# Shaping a nanobody around a tryptophan on a phage connector protein

A tryptophan on one of the target's helices lies at the center of this site, within reach of neighboring nanobody loops. The target is a bacterial phage gp6-like head-tail connector protein. All structures here are computer models, and every outcome is a prediction drawn from them, with nothing measured.

Target sequence: MMYTIEQARNILRVDGSDNDEQITALVSAIPDYLTETTGYKAKDGVFSPVALTAGRFILWQWYYGENSDVDKVQRVIDCLLKALPAERAVNES

Starting nanobody: QLQLVESGGGLVQAGGSMRLSCAASRNTLWMVMGWHRQAPGKQRELVAKIFVSTIDYADSVKGRFTISRDNTKNTVYLQMNSLKVEDTAVYYCAASFYMHSSAYWGQGTQVTVSS

Modelled complex:
Amino acid sequence: MMYTIEQARNILRVDGSDNDEQITALVSAIPDYLTETTGYKAKDGVFSPVALTAGRFILWQWYYGENSDVDKVQRVIDCLLKALPAERAVNES
Amino acid sequence: QLQLVESGGGLVQAGGSMRLSCAASRNTLWMVMGWHRQAPGKQRELVAKIFVSTIDYADSVKGRFTISRDNTKNTVYLQMNSLKVEDTAVYYCAASFYMHSSAYWGQGTQVTVSS
Repeated sequence: MMYTIEQARNILRVDGSDNDEQITALVSAIPDYLTETTGYKAKDGVFSPVALTAGRFILWQWYYGENSDVDKVQRVIDCLLKALPAERAVNES
Repeated sequence: QLQLVESGGGLVQAGGSMRLSCAASRNTLWMVMGWHRQAPGKQRELVAKIFVSTIDYADSVKGRFTISRDNTKNTVYLQMNSLKVEDTAVYYCAASFYMHSSAYWGQGTQVTVSS
């Protein structure tokens, strides 16, 4: 799992366990989102610092929705995603 | 400000196929995208939804309808096969936040299935 439930609660500034099921579902979707948008895959289950940073903003945006300052957060996410190593560079034809 | 525009509806014979498209005015990968429908005199009902790699269907359409998306075009599709007269409805595209019930809606596209 990319973050523990405790780490995810800290990222989101959430107290208690009332939303743990939803938070776990969101955290579990982040790796697939990174792959779909950039081709990024963690090497041996280890996420790069840039991927971990992007994941924090993605988690925040998904959790808070309209209350996440959507346009600003998405711009930060997009910048971080451009910095990720892309597998398609390895497969240049 | 997010705008959703449905297309692809129309008249089709029972047993036929049709594909609906929902074009979004910007990237919706971070949202739950879905298709809903409303038949005359009935409540709007969920048909299918997609969030990242997770897909859910209403029981009434499982095996006949397929939701998919093309992230390069900001477009979500609903492929409808083996159409039945009871599938006749206005079909709406929706985009919603995972933690909230509120959604952005398109204007809808009419699907009419004739026997």

At the start, the binder's W30 in CDR1 and its F51 and V52 in CDR2 surround target W62. CDR3 spans target Q22, L26 and Y63 and the loop at G65 and E66. Binder R26 and R69 form salt bridges with target D71 and E36, respectively. Every mutation is in the binder and is made on the current lead, the best design so far.

## CDR3 and CDR2 beside the central tryptophan

Y98P, in CDR3, ranks level with the starting design and is not kept. The tyrosine rests on target L26, while proline reaches both L26 and W62. Binder M99 also gains contact with L26, and binder H100 hydrogen-bonds to the backbone of target Y64, yet these additions bring no net benefit.

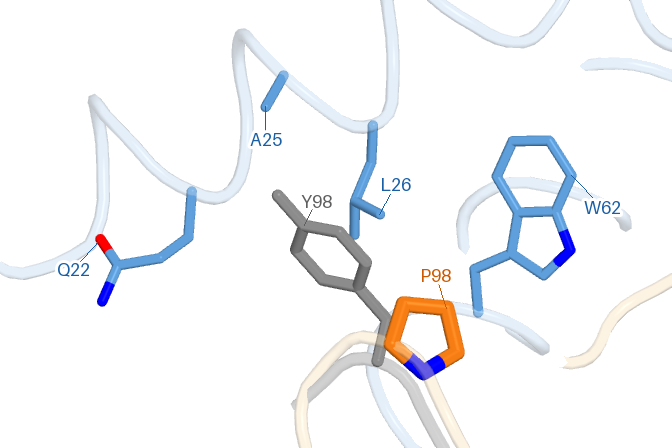
Y98P is shown with the old side chain in gray, the new one in orange, and target Q22, A25, L26 and W62 in blue. Dashes in these pictures mark polar contacts in a single prediction; the text goes by what most predictions agree on, which may be fewer bonds.

S53Y, in CDR2, scores far below the current lead. The small serine sits against target D32 and hydrogen-bonds to it. The mutant cannot be placed reliably on the target, so its contacts are unknown, but a bulky ring may not fit there.

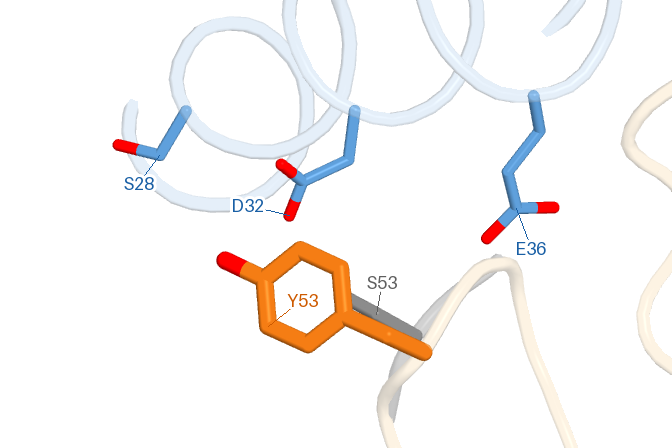
S53Y is overlaid on the earlier design's pose, beside target S28, D32 and E36.

Together, the CDR3 mutations F97H and H100W leave the ranking essentially unchanged and are set aside. Histidine keeps the phenylalanine's contact with target G65 but loses E66. Position 100 only grazes the target with either side chain, so the larger ring appears to find little to cover.

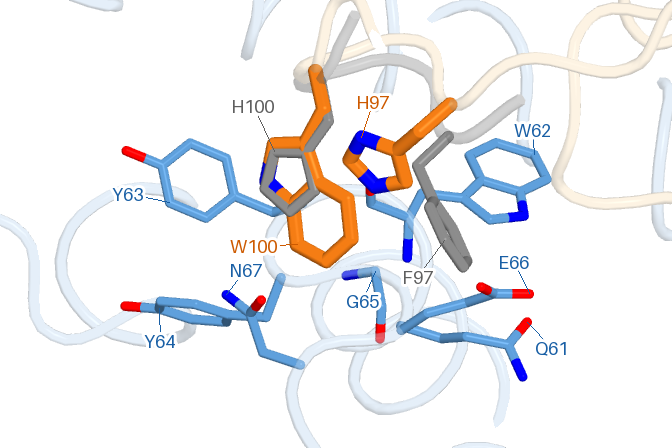
F97H and H100W appear along the target stretch from Q61 to N67.

With F51V in CDR2, the design ranks far worse. The phenylalanine lies across target L26 and W62, and the valine mutant has no dependable modelled position. Valine is also hydrophobic, but is probably too short to bridge those residues.

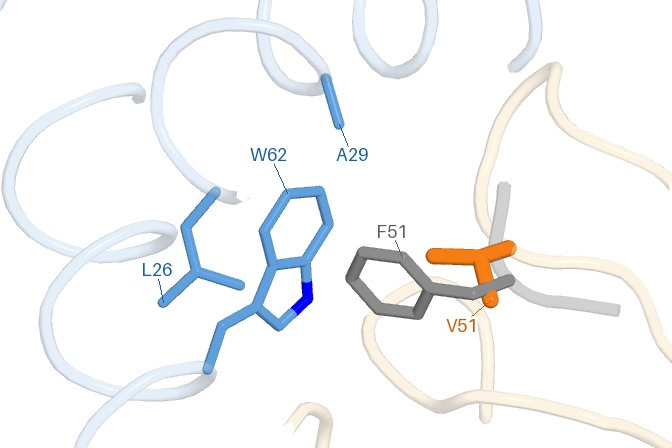
F51V is shown with target L26, A29 and W62.

## The target loop and the helix that follows it

F97Y scores about the same as the current lead, which stays. Tyrosine meets target G65 and E66 just as phenylalanine does, and its added hydroxyl finds no evident partner.

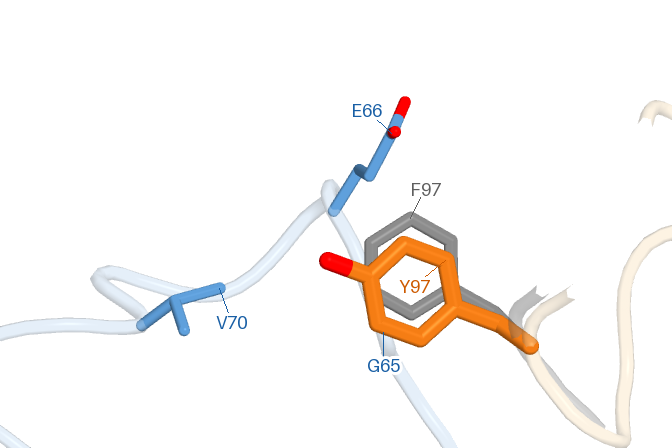
F97Y sits beside target G65, E66 and V70.

In CDR1, N27H makes no appreciable difference to the ranking and is not retained. Both side chains merely brush target Q74, which suggests a peripheral position. Binder W30 trades contact with target V70 for Q74.

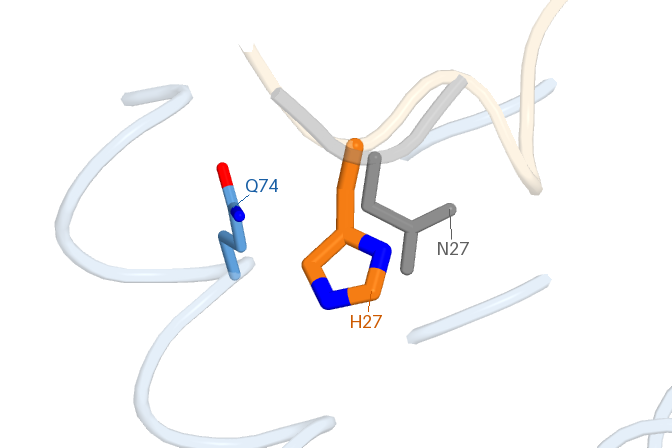
N27H is drawn next to target Q74.

F97Q scores above the starting design and becomes the current lead. Glutamine preserves the contacts with target G65 and E66 and adds hydrogen bonds to the backbone and side chain of E66. Its amide plausibly suits this polar loop better than the phenyl ring does, enough to offset the loss of the salt bridge between binder R26 and target D71.

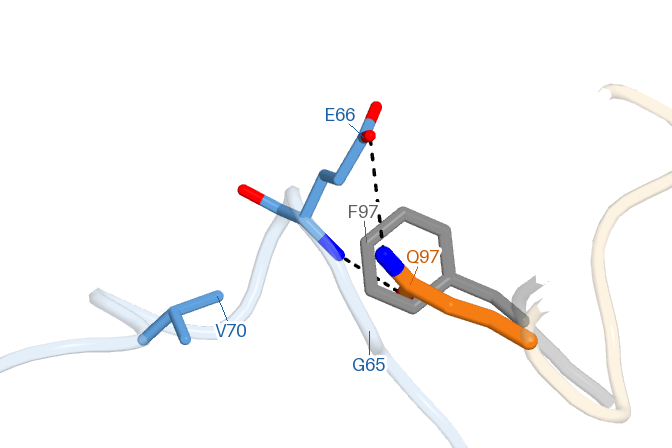
F97Q is shown against target G65, E66 and V70.

## The hydrophobic center and its rim

Y98P, now alongside binder Q97, ranks better and is carried forward. The tyrosine here touches target Q22 and L26, whereas proline settles against L26 and W62. The binder's R26 salt bridge returns, its L29 meets target E36, and its W30 reaches target I58. Proline restricts the backbone and may steady a useful loop shape. Since it was neutral alongside F97, its value appears to depend on its neighbor.

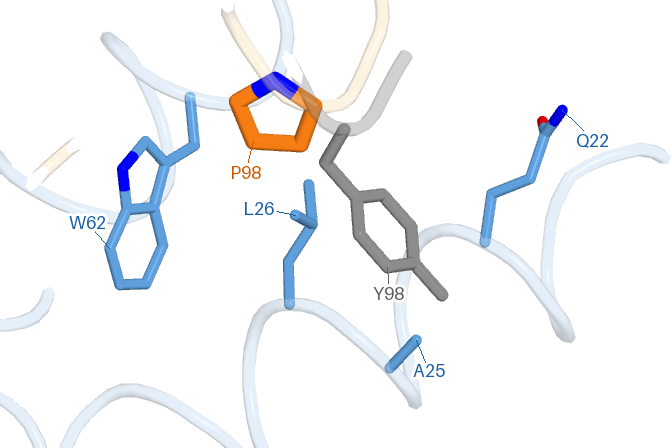
Y98P appears with target Q22, A25, L26 and W62.

W30V, in CDR1, drops the score far below the current lead's. The tryptophan spreads over target Y33, I58, Q61, W62, V73 and I77. Valine retains only the Y33 contact and a backbone hydrogen bond to W62, and binder Q97 loses much of its hold on the target loop. The large indole ring seems to seat the binder as well as cover nonpolar surface.

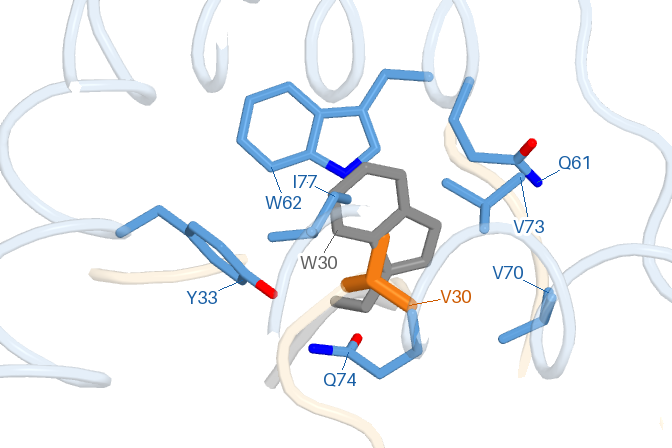
W30V is shown among target Y33, Q61, W62, V73 and I77.

The CDR3 mutant A103S ranks far worse. Alanine only skims target N67, and serine makes no lasting contact, so the direct contacts do not explain so large a change. The effect may be indirect, as binder Q97 loses its packing with target E66 and a backbone hydrogen bond to N67.

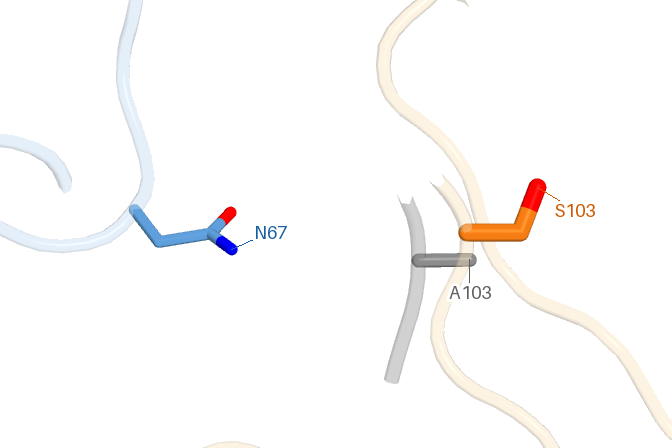
A103S is drawn near target N67.

M99E, also in CDR3, scores far below the current lead. Methionine nestles among target Q22, L26 and Y63, while the glutamate mutant yields no trustworthy placement. A likely reason is the cost of pulling a charged group out of water and setting it against leucine and an aromatic ring.

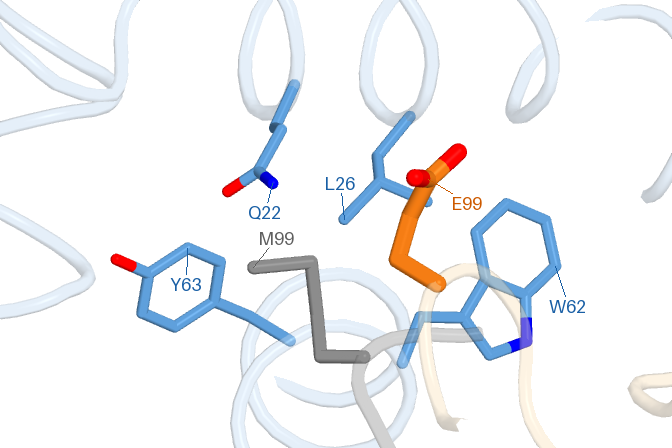
M99E appears with target Q22, L26, W62 and Y63.

## CDR1 and CDR3 around target V70

M31Y, in CDR1, ranks better and joins the current lead. Both side chains lean on target V70, so the visible difference lies elsewhere. Binder Q97 exchanges its packing on target G65 and E66 for hydrogen bonds to the G65 backbone and to N67. The tyrosine may help by repositioning that glutamine.

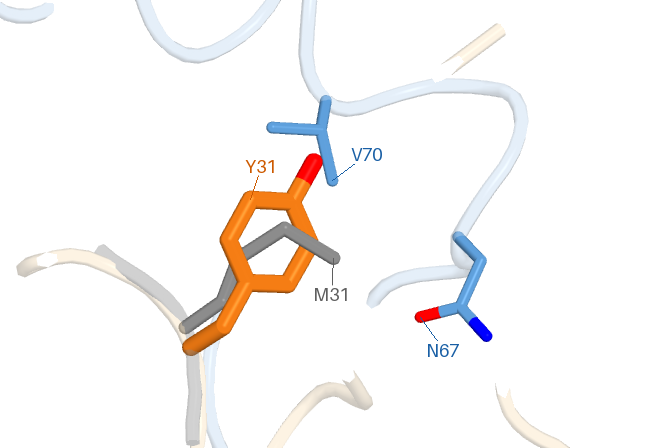
M31Y is shown beside target N67 and V70.

Repeated with binder Y31 in place, W30V ranks far worse. The tryptophan's broad footprint, now including target V70, shrinks to glancing contact with Q61, W62 and Q74. Binder Y31 also loses V70. A regained salt bridge from binder R69 to target E36 does not compensate, again suggesting that position 30 needs bulk.

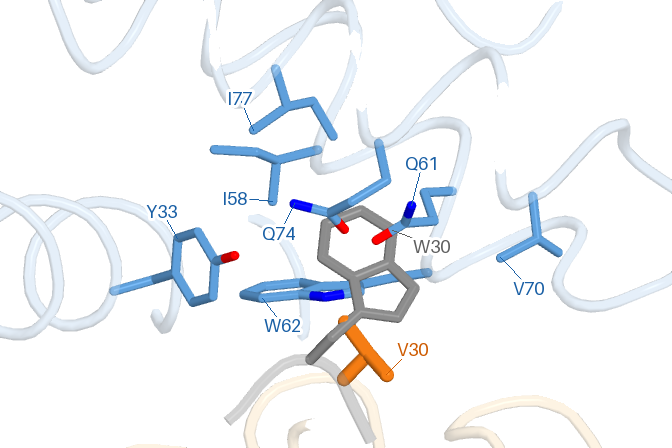
W30V is drawn with target Y33, I58, Q61, W62, V70, Q74 and I77.

The CDR3 pair Q97W and H100N scores above the current lead, and both are kept. Glutamine mainly hydrogen-bonds to the target loop, whereas tryptophan covers target Q61, W62, G65, E66 and V70 and hydrogen-bonds to E66. At position 100, histidine's contact with E66 gives way to an asparagine with no stable partner. The wider packing is a plausible source of the gain, but neither mutation is tested alone, so neither can take the credit.

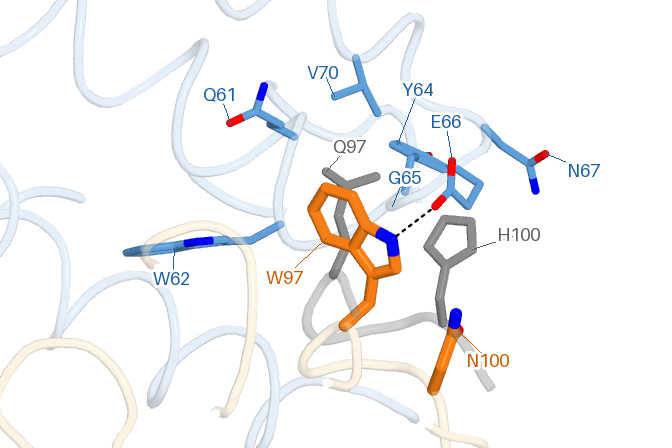
Q97W and H100N appear with target Q61, W62, G65, E66, N67 and V70.

## The side chains flanking target W62

Combining Y31I in CDR1 with F51M in CDR2 gives a mutant that ranks far worse. Position 31 goes from faint contact with target E66 to none that persists. At position 51, methionine keeps target W62 but loses L26 and A29, and binder R26 loses its salt bridge. The result echoes F51V, although the effects of these mutations cannot be separated.

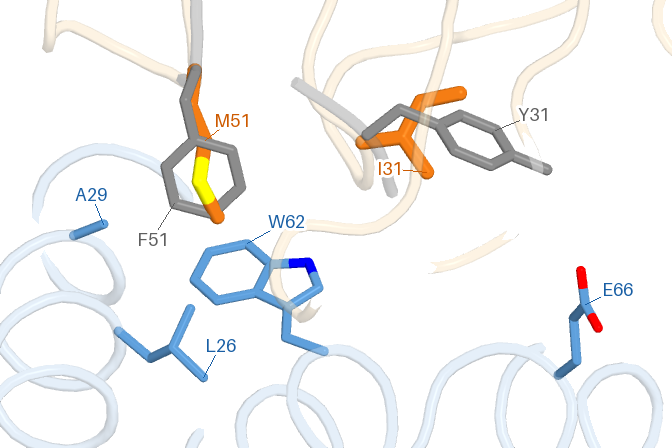
Y31I and F51M are shown with target L26, A29, W62 and E66.

W97I scores on a par with the current lead, so tryptophan stays. Isoleucine touches target W62, E66 and N67 and lacks the hydrogen bond to E66, while the contacts of binder L29 and W30 rearrange. In this background, neither an aromatic ring nor that bond appears essential at position 97.

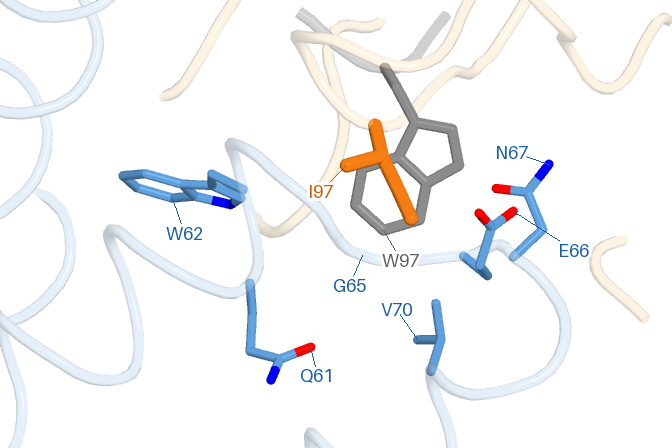
W97I sits among target Q61, W62, G65, E66, N67 and V70.

## The whole interface

The best design carries M31Y, F97W (by way of glutamine), Y98P and H100N. It ranks far better than the start, and its interface is modelled with confidence.

Final nanobody: QLQLVESGGGLVQAGGSMRLSCAASRNTLWYVMGWHRQAPGKQRELVAKIFVSTIDYADSVKGRFTISRDNTKNTVYLQMNSLKVEDTAVYYCAASWPMNSSAYWGQGTQVTVSS

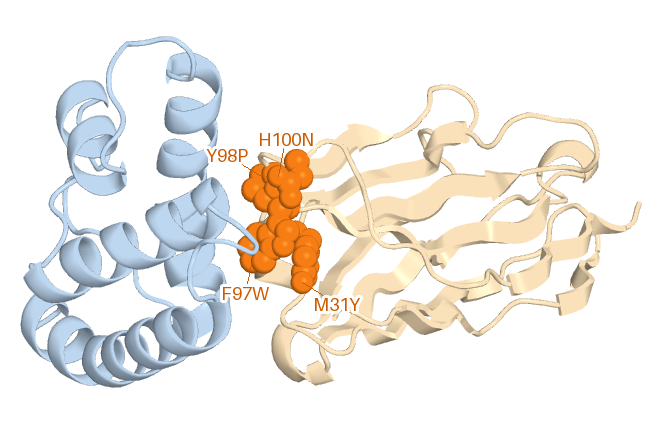
The final complex is shown with the target in pale blue, the binder in pale orange, and the side chains that differ from the start as orange spheres.

The predictions favor a binder that surrounds target W62 and L26 with hydrophobic side chains: large aromatics at binder positions 30 and 51, an uncharged methionine at 99 and, given a suitable neighbor, proline at 98. Position 97 is more tolerant, working through either glutamine's hydrogen bonds to the target loop or nonpolar contact that reaches W62. Tyrosine is preferred to methionine at 31, at least alongside Q97.

Around that center, the modelled binder meets the target's acidic residues with polar partners: S53 for target D32, framework R69 and N71 for E36, Y104 for E66, and R26 for D71. The predictions argue against shrinking binder W30 or F51, placing a bulky ring at 53, introducing a negative charge at 99, or replacing A103 with serine, however little that alanine touches the target.